Side-chain swaps in a minibinder against Trichuris proteasome assembly chaperone 4

The target, proteasome assembly chaperone 4 from Trichuris, has the sequence: MNDDSGMCRTVFETCEFDEQEYHFLLNSYSESCFVWIGTSITYGDLAIALKRPNDQVCFSTKLIDKTGSPVAEALAMKLAKKMGKQVFVSCNVEMESEKVLRFINQKVFEMNLKLEQVKSNSGTV

The starting minibinder has the sequence: MSNYSKKEKKIIPPFSFFGLLLNLFSSKISEVFEKTGDLKKVKKVAKKYAKIAIKEAKKRDKQ

Co-folded model of the target and the binder:
């Protein structure tokens, strides 16, 4: 249908890595970002990271912890530092090998670059 | 260079509406963080809003 003046910029990709299908959703708003990663349709973990305005110190914590995995919290921290805004990450990945985690990180940052290149006109705010 | 990967498939992740709700709460969470500097309070408020958001998102998912 039509997509009106939402301030959300969205990138959604599905990738195959090591014979497993991974889904990535990035919803970027002016003051926050939501990232969901999953291999199946479930809520999974949720973490938040907050940017401090003064000294680049970020705080992060888990809000929903179903798996015990540090992936969502770690990614939220990295993204909040990179984007300079509040980031929520929900991660539903059952296999946490180091190569899978590297793939996830690389893919999310690649997708964030696409959001920046689509840009909100100035690209500097 | 515009077409680097067109394997996108239509799938609706369960968190599309959930993410919207989290964004709606994000300014209040940031406000608590900036006004109080109290990380325990920020965590408590953020967990409260996350529970509200997931409950509402689950209701939407069942429609």
């Amino acid at each position: 249908m039509n997509d009106d003046s939402g301030m959300c910029r969205t990138v959604f990709e599905t990738c195959e890595f090591d014979e497993q299908e991974y889904h990535f959703l990035l919803n970027s708003y002016s003051e926050s970002c939501f990232v969901w990663i999953g291999t199946s349709i479930t809520y999974g973990d949720l973490a938040i990271a907050l940017k401090r305005p003064n000294d680049q110190v970020c705080f992060s914590t888990k809000l929903i912890d179903k798996t015990g995995s540090p992936v969502a919290e770690a990614l939220a921290m990295k993204l909040a530092k990179k984007m300079g805004k509040q980031v929520f990450v929900s991660c539903n990945v059952e296999m946490e090998s180091e190569k899978v985690l590297r793939f996830i990180n690389q893919k999310v940052f690649e997708m964030n670059l696409k959001l920046e290149q689509v840009k909100s006109n100035s690209g500097t705010v | 260079m515009s077409n680097y990967s067109k394997k996108e498939k239509k799938i609706i992740p369960p968190f599309s509406f959930f993410g919207l709700l989290l964004n709606l709460f994000s300014s209040k969470i940031s406000e608590v963080f900036e006004k109080t500097g109290d990380l325990k309070k920020v965590k408590k408020v953020a967990k409260k809003y996350a529970k509200i958001a997931i409950k509402e998102a689950k209701k939407r998912d069942k429609q």

The site is a largely hydrophobic face of the target's strands, including F34, W36, L46, I48, L63 and F88, bordered by loops that carry Y29, Y43 and R52. The binder lays two helices across it. All structures and changes in binding described here come from computation, with none measured. Each mutant is compared with the template, the best design up to that point.

A57K+K58I, in the second helix, is predicted to diminish binding. Both original residues rest against target Y43, which their replacements only graze. Binder F18 also leaves that ring and binder D61 loses its hydrogen bond to it. A loosened hold on Y43 is the likely cause, though neither swap can be singled out.

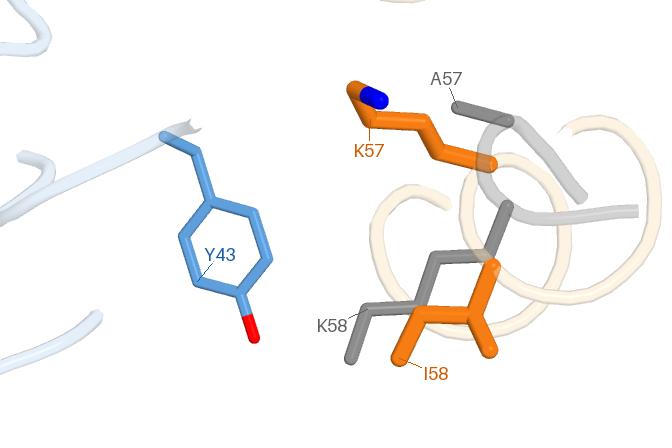
A57K+K58I near target Y43, with old side chains gray, new ones orange and target residues blue. Here and below, any dashes link polar atoms that lie close in one sampled model; only those that persist from model to model count as bonds in the text.

L39H is expected to enhance affinity, and this mutant becomes the template. Histidine packs on target F59 from the second helix, as leucine did, while binder I29 gains contact with target Q86. A flat, polar ring may suit the neighboring phenylalanine, but the contacts offer little explanation.

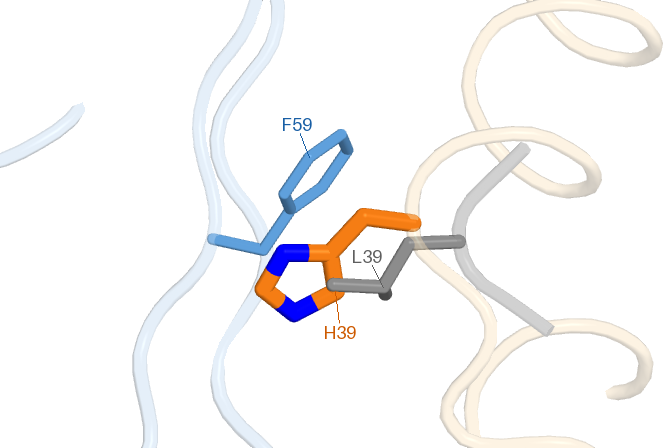
L39H beside target F59.

With L22G+K43Q, predicted affinity falls. Binder L22, in the first helix, sits against target F34, L46 and F88, and glycine gives up nearly all of that packing. Glutamine at 43 stays on target T61 and adds a hydrogen bond. The emptied hydrophobic patch is a plausible cause, although the swaps are not separated.

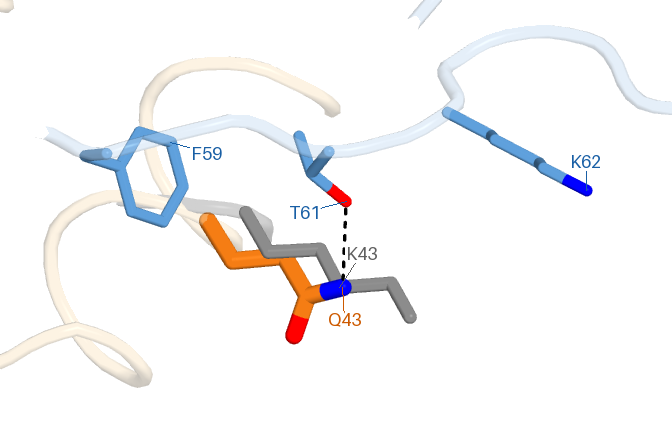
K43Q with target F59, T61 and K62.

K47P is predicted to diminish binding sharply. The lysine lies on target L63, whereas the mutant cannot be placed on the target with confidence. Proline lacks the amide hydrogen needed in mid-helix and probably distorts the second helix.

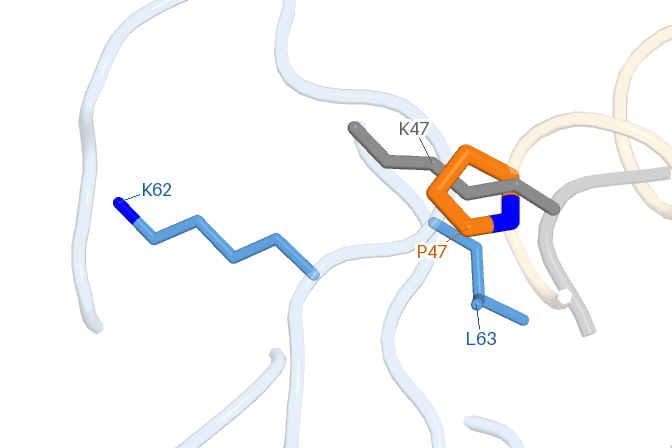
K47P with target K62 and L63.

A46S leaves predicted affinity about the same, and the template stays. Serine touches target L63 just as alanine does, so a small hydroxyl group appears to be tolerated here.

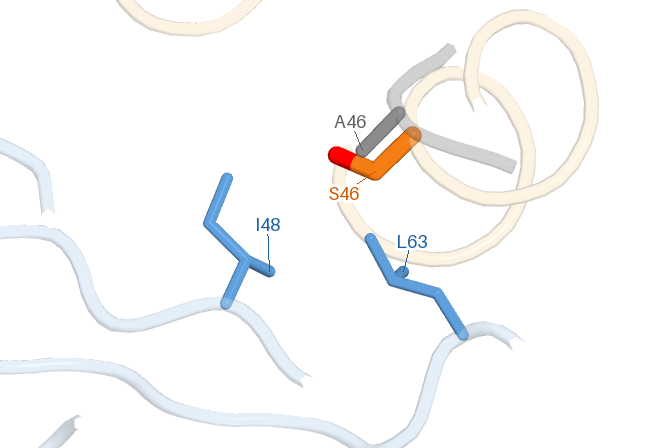
A46S with target I48 and L63.

F18W+F33Y, in the first helix, is predicted to boost binding, and both swaps pass into the template. Tryptophan keeps the phenylalanine's contacts with target F34, Y43 and L46 and extends to S90. Tyrosine keeps target L50, R52 and F59 and adds K51. Each ring covers more surface, but either or both could account for the gain.

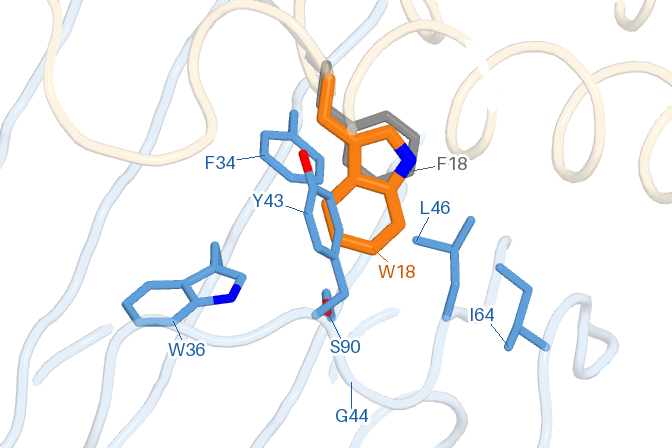
F18W among target F34, W36, Y43, G44, L46, I64 and S90.

Predicted affinity falls steeply with L22V. The shorter valine still meets target F34 and F88 but no longer reaches L46. The binder shifts, its F15 leaving target T42 and Y43 and its N23 losing a hydrogen bond to target S32. Leucine's reach seems to help seat the whole helix.

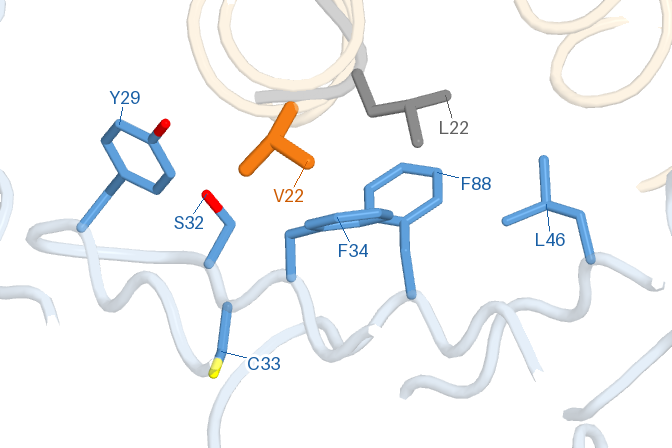
L22V with target Y29, S32, F34, L46 and F88.

N23E+A57M is expected to leave affinity essentially unchanged and is not kept. Like asparagine, glutamate packs on target Y29 and hydrogen-bonds to S32. Methionine stays on target Y43 but loses the backbone hydrogen bond that alanine makes in this template. New contacts from binder K7, E8 and K10 to target H23, F12 and I41 bring no net benefit.

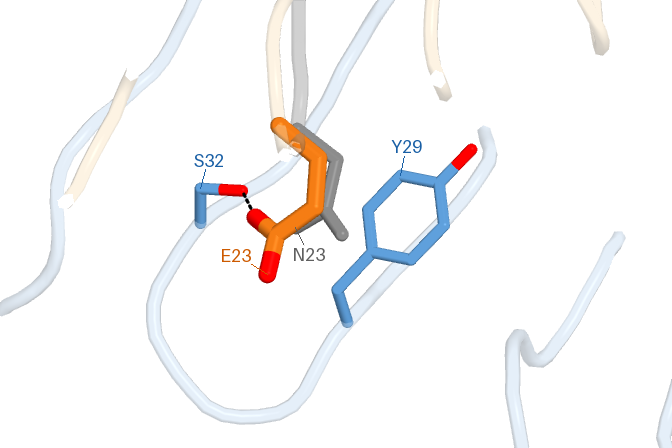
N23E with target Y29 and S32.

L22F is expected to reduce affinity greatly. Phenylalanine touches the same target residues as leucine, F34, L46 and F88, but binder W18 loses target S90 and binder A57 loses target Y43. With smaller and larger side chains both disfavored, position 22 seems to demand a close fit in shape.

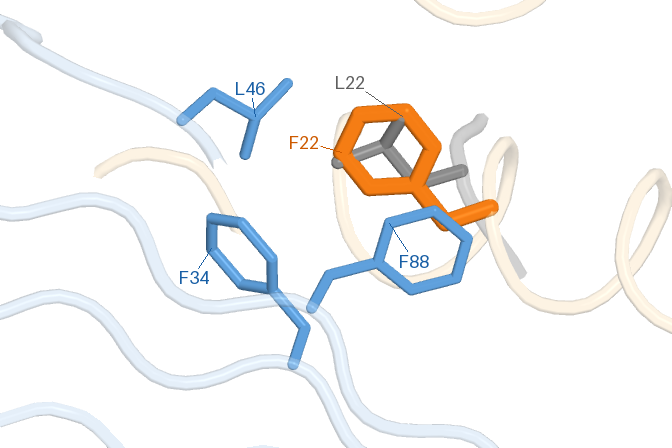
L22F against target F34, L46 and F88.

A50L is predicted to diminish binding markedly. Alanine touches target L63 from the second helix, and leucine reaches L46 and I64 as well. However, binder L22 loses target L46, W18 loses target S90 and I29 loses target F88. The extra bulk apparently competes with the first helix for the same surface.

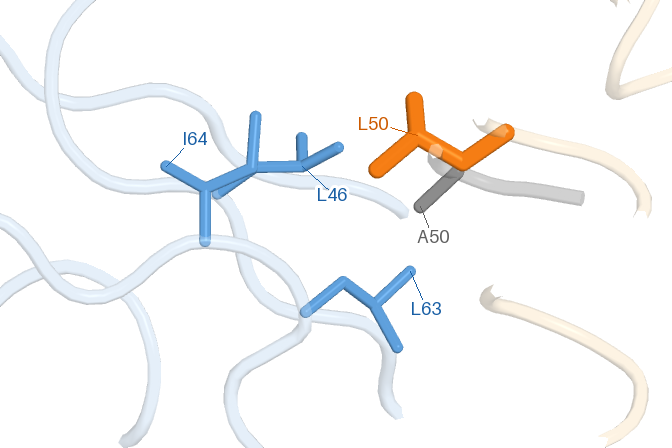
A50L with target L46, L63 and I64.

For K7N, predicted affinity barely moves, and the lysine stays. Neither side chain holds a steady contact with the target from this spot near the binder's N-terminus, which fits the neutral result.

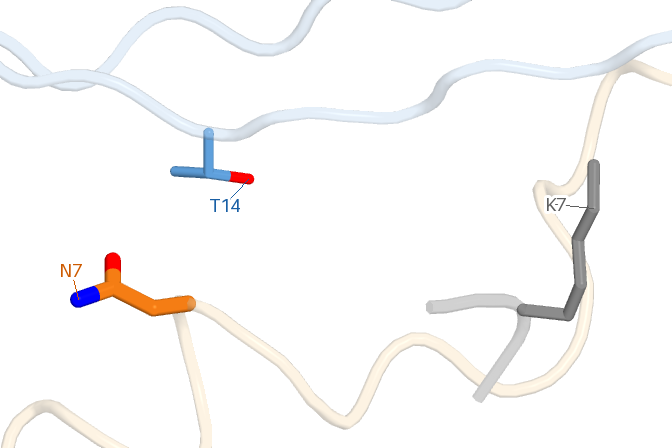
K7N near target T14, with the old binder laid onto the new pose.

K43L brings a large fall in predicted affinity. Both lysine and leucine pack on target T61, so the contacts do not account for it. A flexible side chain with a polar tip may suit the threonine's surroundings better than a branched hydrocarbon.

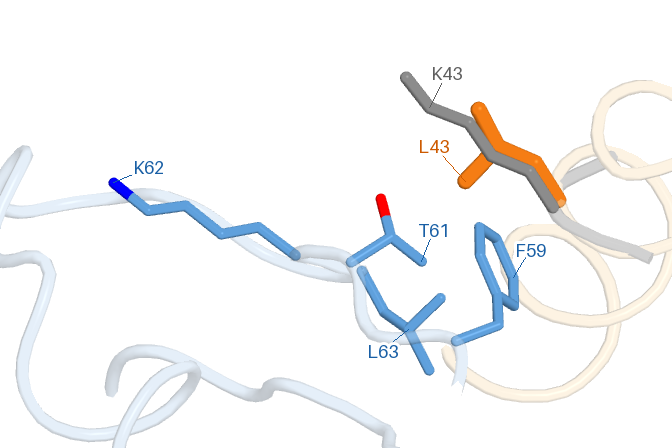
K43L with target F59, T61, K62 and L63.

I29V is expected to reduce affinity sharply. Isoleucine packs from the first helix on target I48, Q86 and F88, while valine, one carbon smaller, retains only Q86. The second helix also loses some packing on target L63 and Y43. A new hydrogen bond from binder Y33 to target D55 apparently cannot make up for the lost hydrophobic contact.

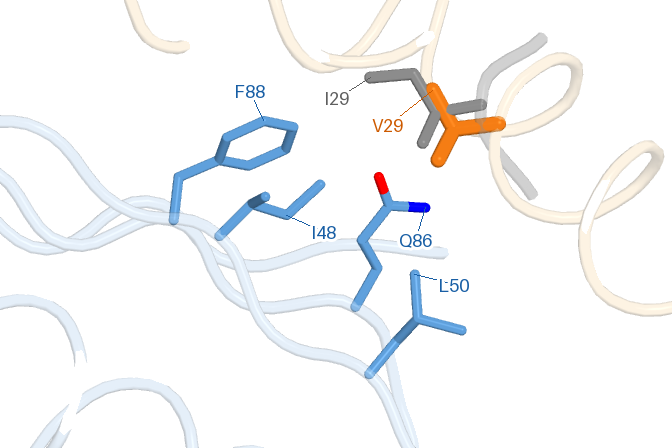
I29V with target I48, L50, Q86 and F88.

With Y33P+A46G, predicted affinity falls far below the template's. Proline trades the tyrosine's broad packing on target L50, K51, R52 and F59 for a light touch on L50 and R52, and glycine hardly meets target L63. Binder I29 and S30 also let go of target Q86. Both swaps remove surface and tend to destabilize helices, so either could be responsible.

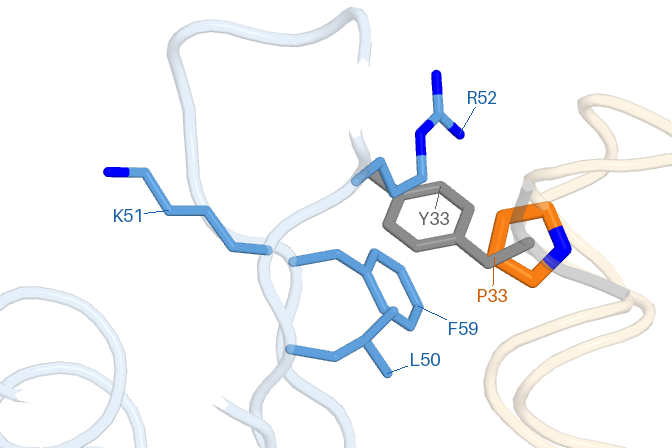
Y33P with target L50, K51, R52 and F59.

K10E is predicted to boost binding strongly, giving a new template. Lysine has no steady contact, whereas glutamate packs on target I41. Binder K7 and I11 also settle on target H23, and binder E8 on target F12. Similar contacts appeared with N23E+A57M without a gain, so they are an incomplete explanation. The negative charge may also steady this lysine-rich start of the first helix.

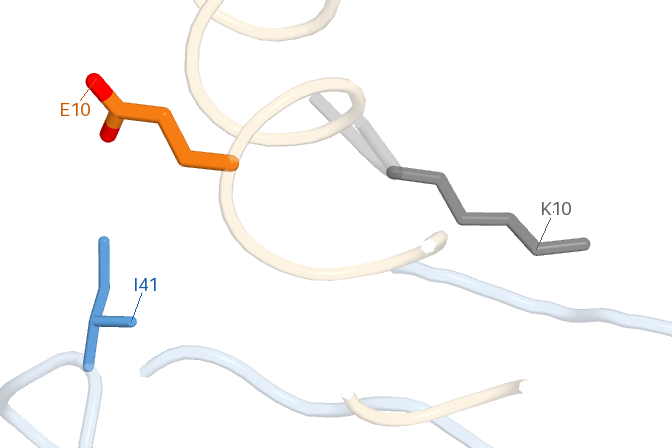
K10E near target I41, with the old binder laid onto the new pose.

The reversion W18F is expected to make little difference to affinity, and tryptophan is retained. Phenylalanine keeps target F34 and Y43 while giving up L46 and S90. This hints that F33Y supplied the earlier joint gain, although the template has changed since then.

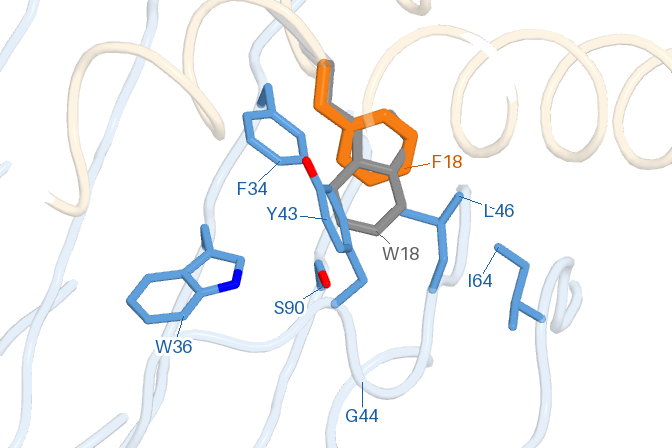
W18F among target F34, W36, Y43, G44, L46, I64 and S90.

Predicted affinity holds roughly level with F15L, which is not adopted. Leucine preserves the phenylalanine's packing on target W36, I41 and Y43, losing T42, so an aromatic ring seems dispensable here. Binder E10 also loses target I41, further suggesting that this contact alone does not explain the effect of K10E.

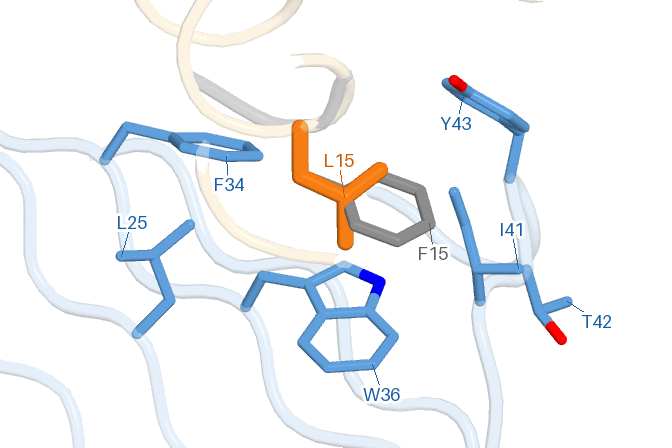
F15L with target L25, F34, W36, I41, T42 and Y43.

A46Y is expected to reduce affinity severely. In place of alanine's contact with target L63, tyrosine reaches target I48, F59 and F88 and hydrogen-bonds to Q86. Binder I29 loses both I48 and Q86, which suggests that the ring pushes out a well-fitted side chain. Serine, by contrast, was accommodated at this position.

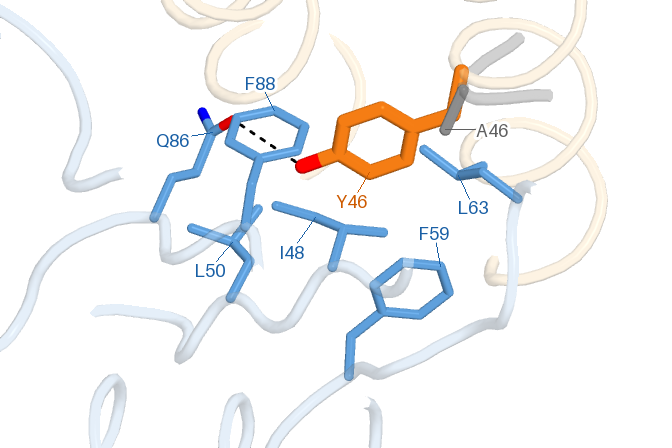
A46Y with target I48, L50, F59, L63, Q86 and F88.

The best design overall carries K10E+F18W+F33Y+L39H. It has a confidently modelled interface and is predicted to bind far better than the starting design. Its sequence is: MSNYSKKEKEIIPPFSFWGLLLNLFSSKISEVYEKTGDHKKVKKVAKKYAKIAIKEAKKRDKQ

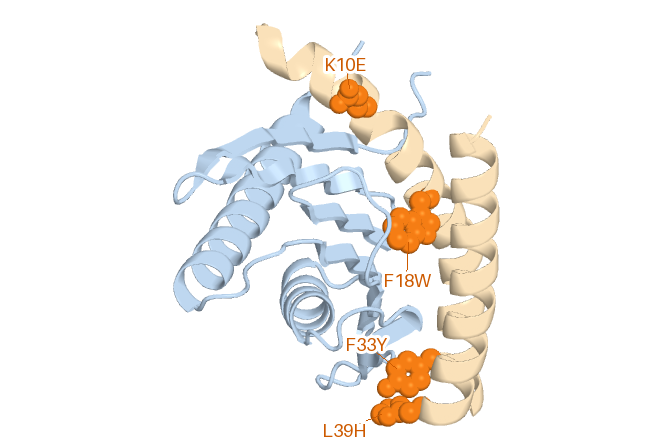
The final complex, with the target pale blue, the binder pale orange and side chains that differ from the start as orange spheres.

For this target, the predictions favor a closely fitted hydrophobic core, with binder L22 against target F34, L46 and F88, and binder I29 against target I48. Binder positions 46 and 50, facing target L63, should stay small: alanine serves at both, and serine is tolerated at 46. There is more latitude toward target Y43, where binder position 15 accepts phenylalanine or leucine and position 18 either tryptophan or phenylalanine.

Around this core, the predictions favor glutamate at binder position 10, histidine at 39 beside target F59, lysine over leucine at 43 beside target T61, and probably tyrosine at 33 across target L50 to R52. The best design also keeps hydrogen bonds from binder N23, S30 and D61 to target S32, Q86 and Y43, respectively. The changes to avoid are proline within the helical contact surface, shortening 22 or 29, enlarging 22, and adding bulk at 46 or 50, where new contacts come at the expense of existing ones.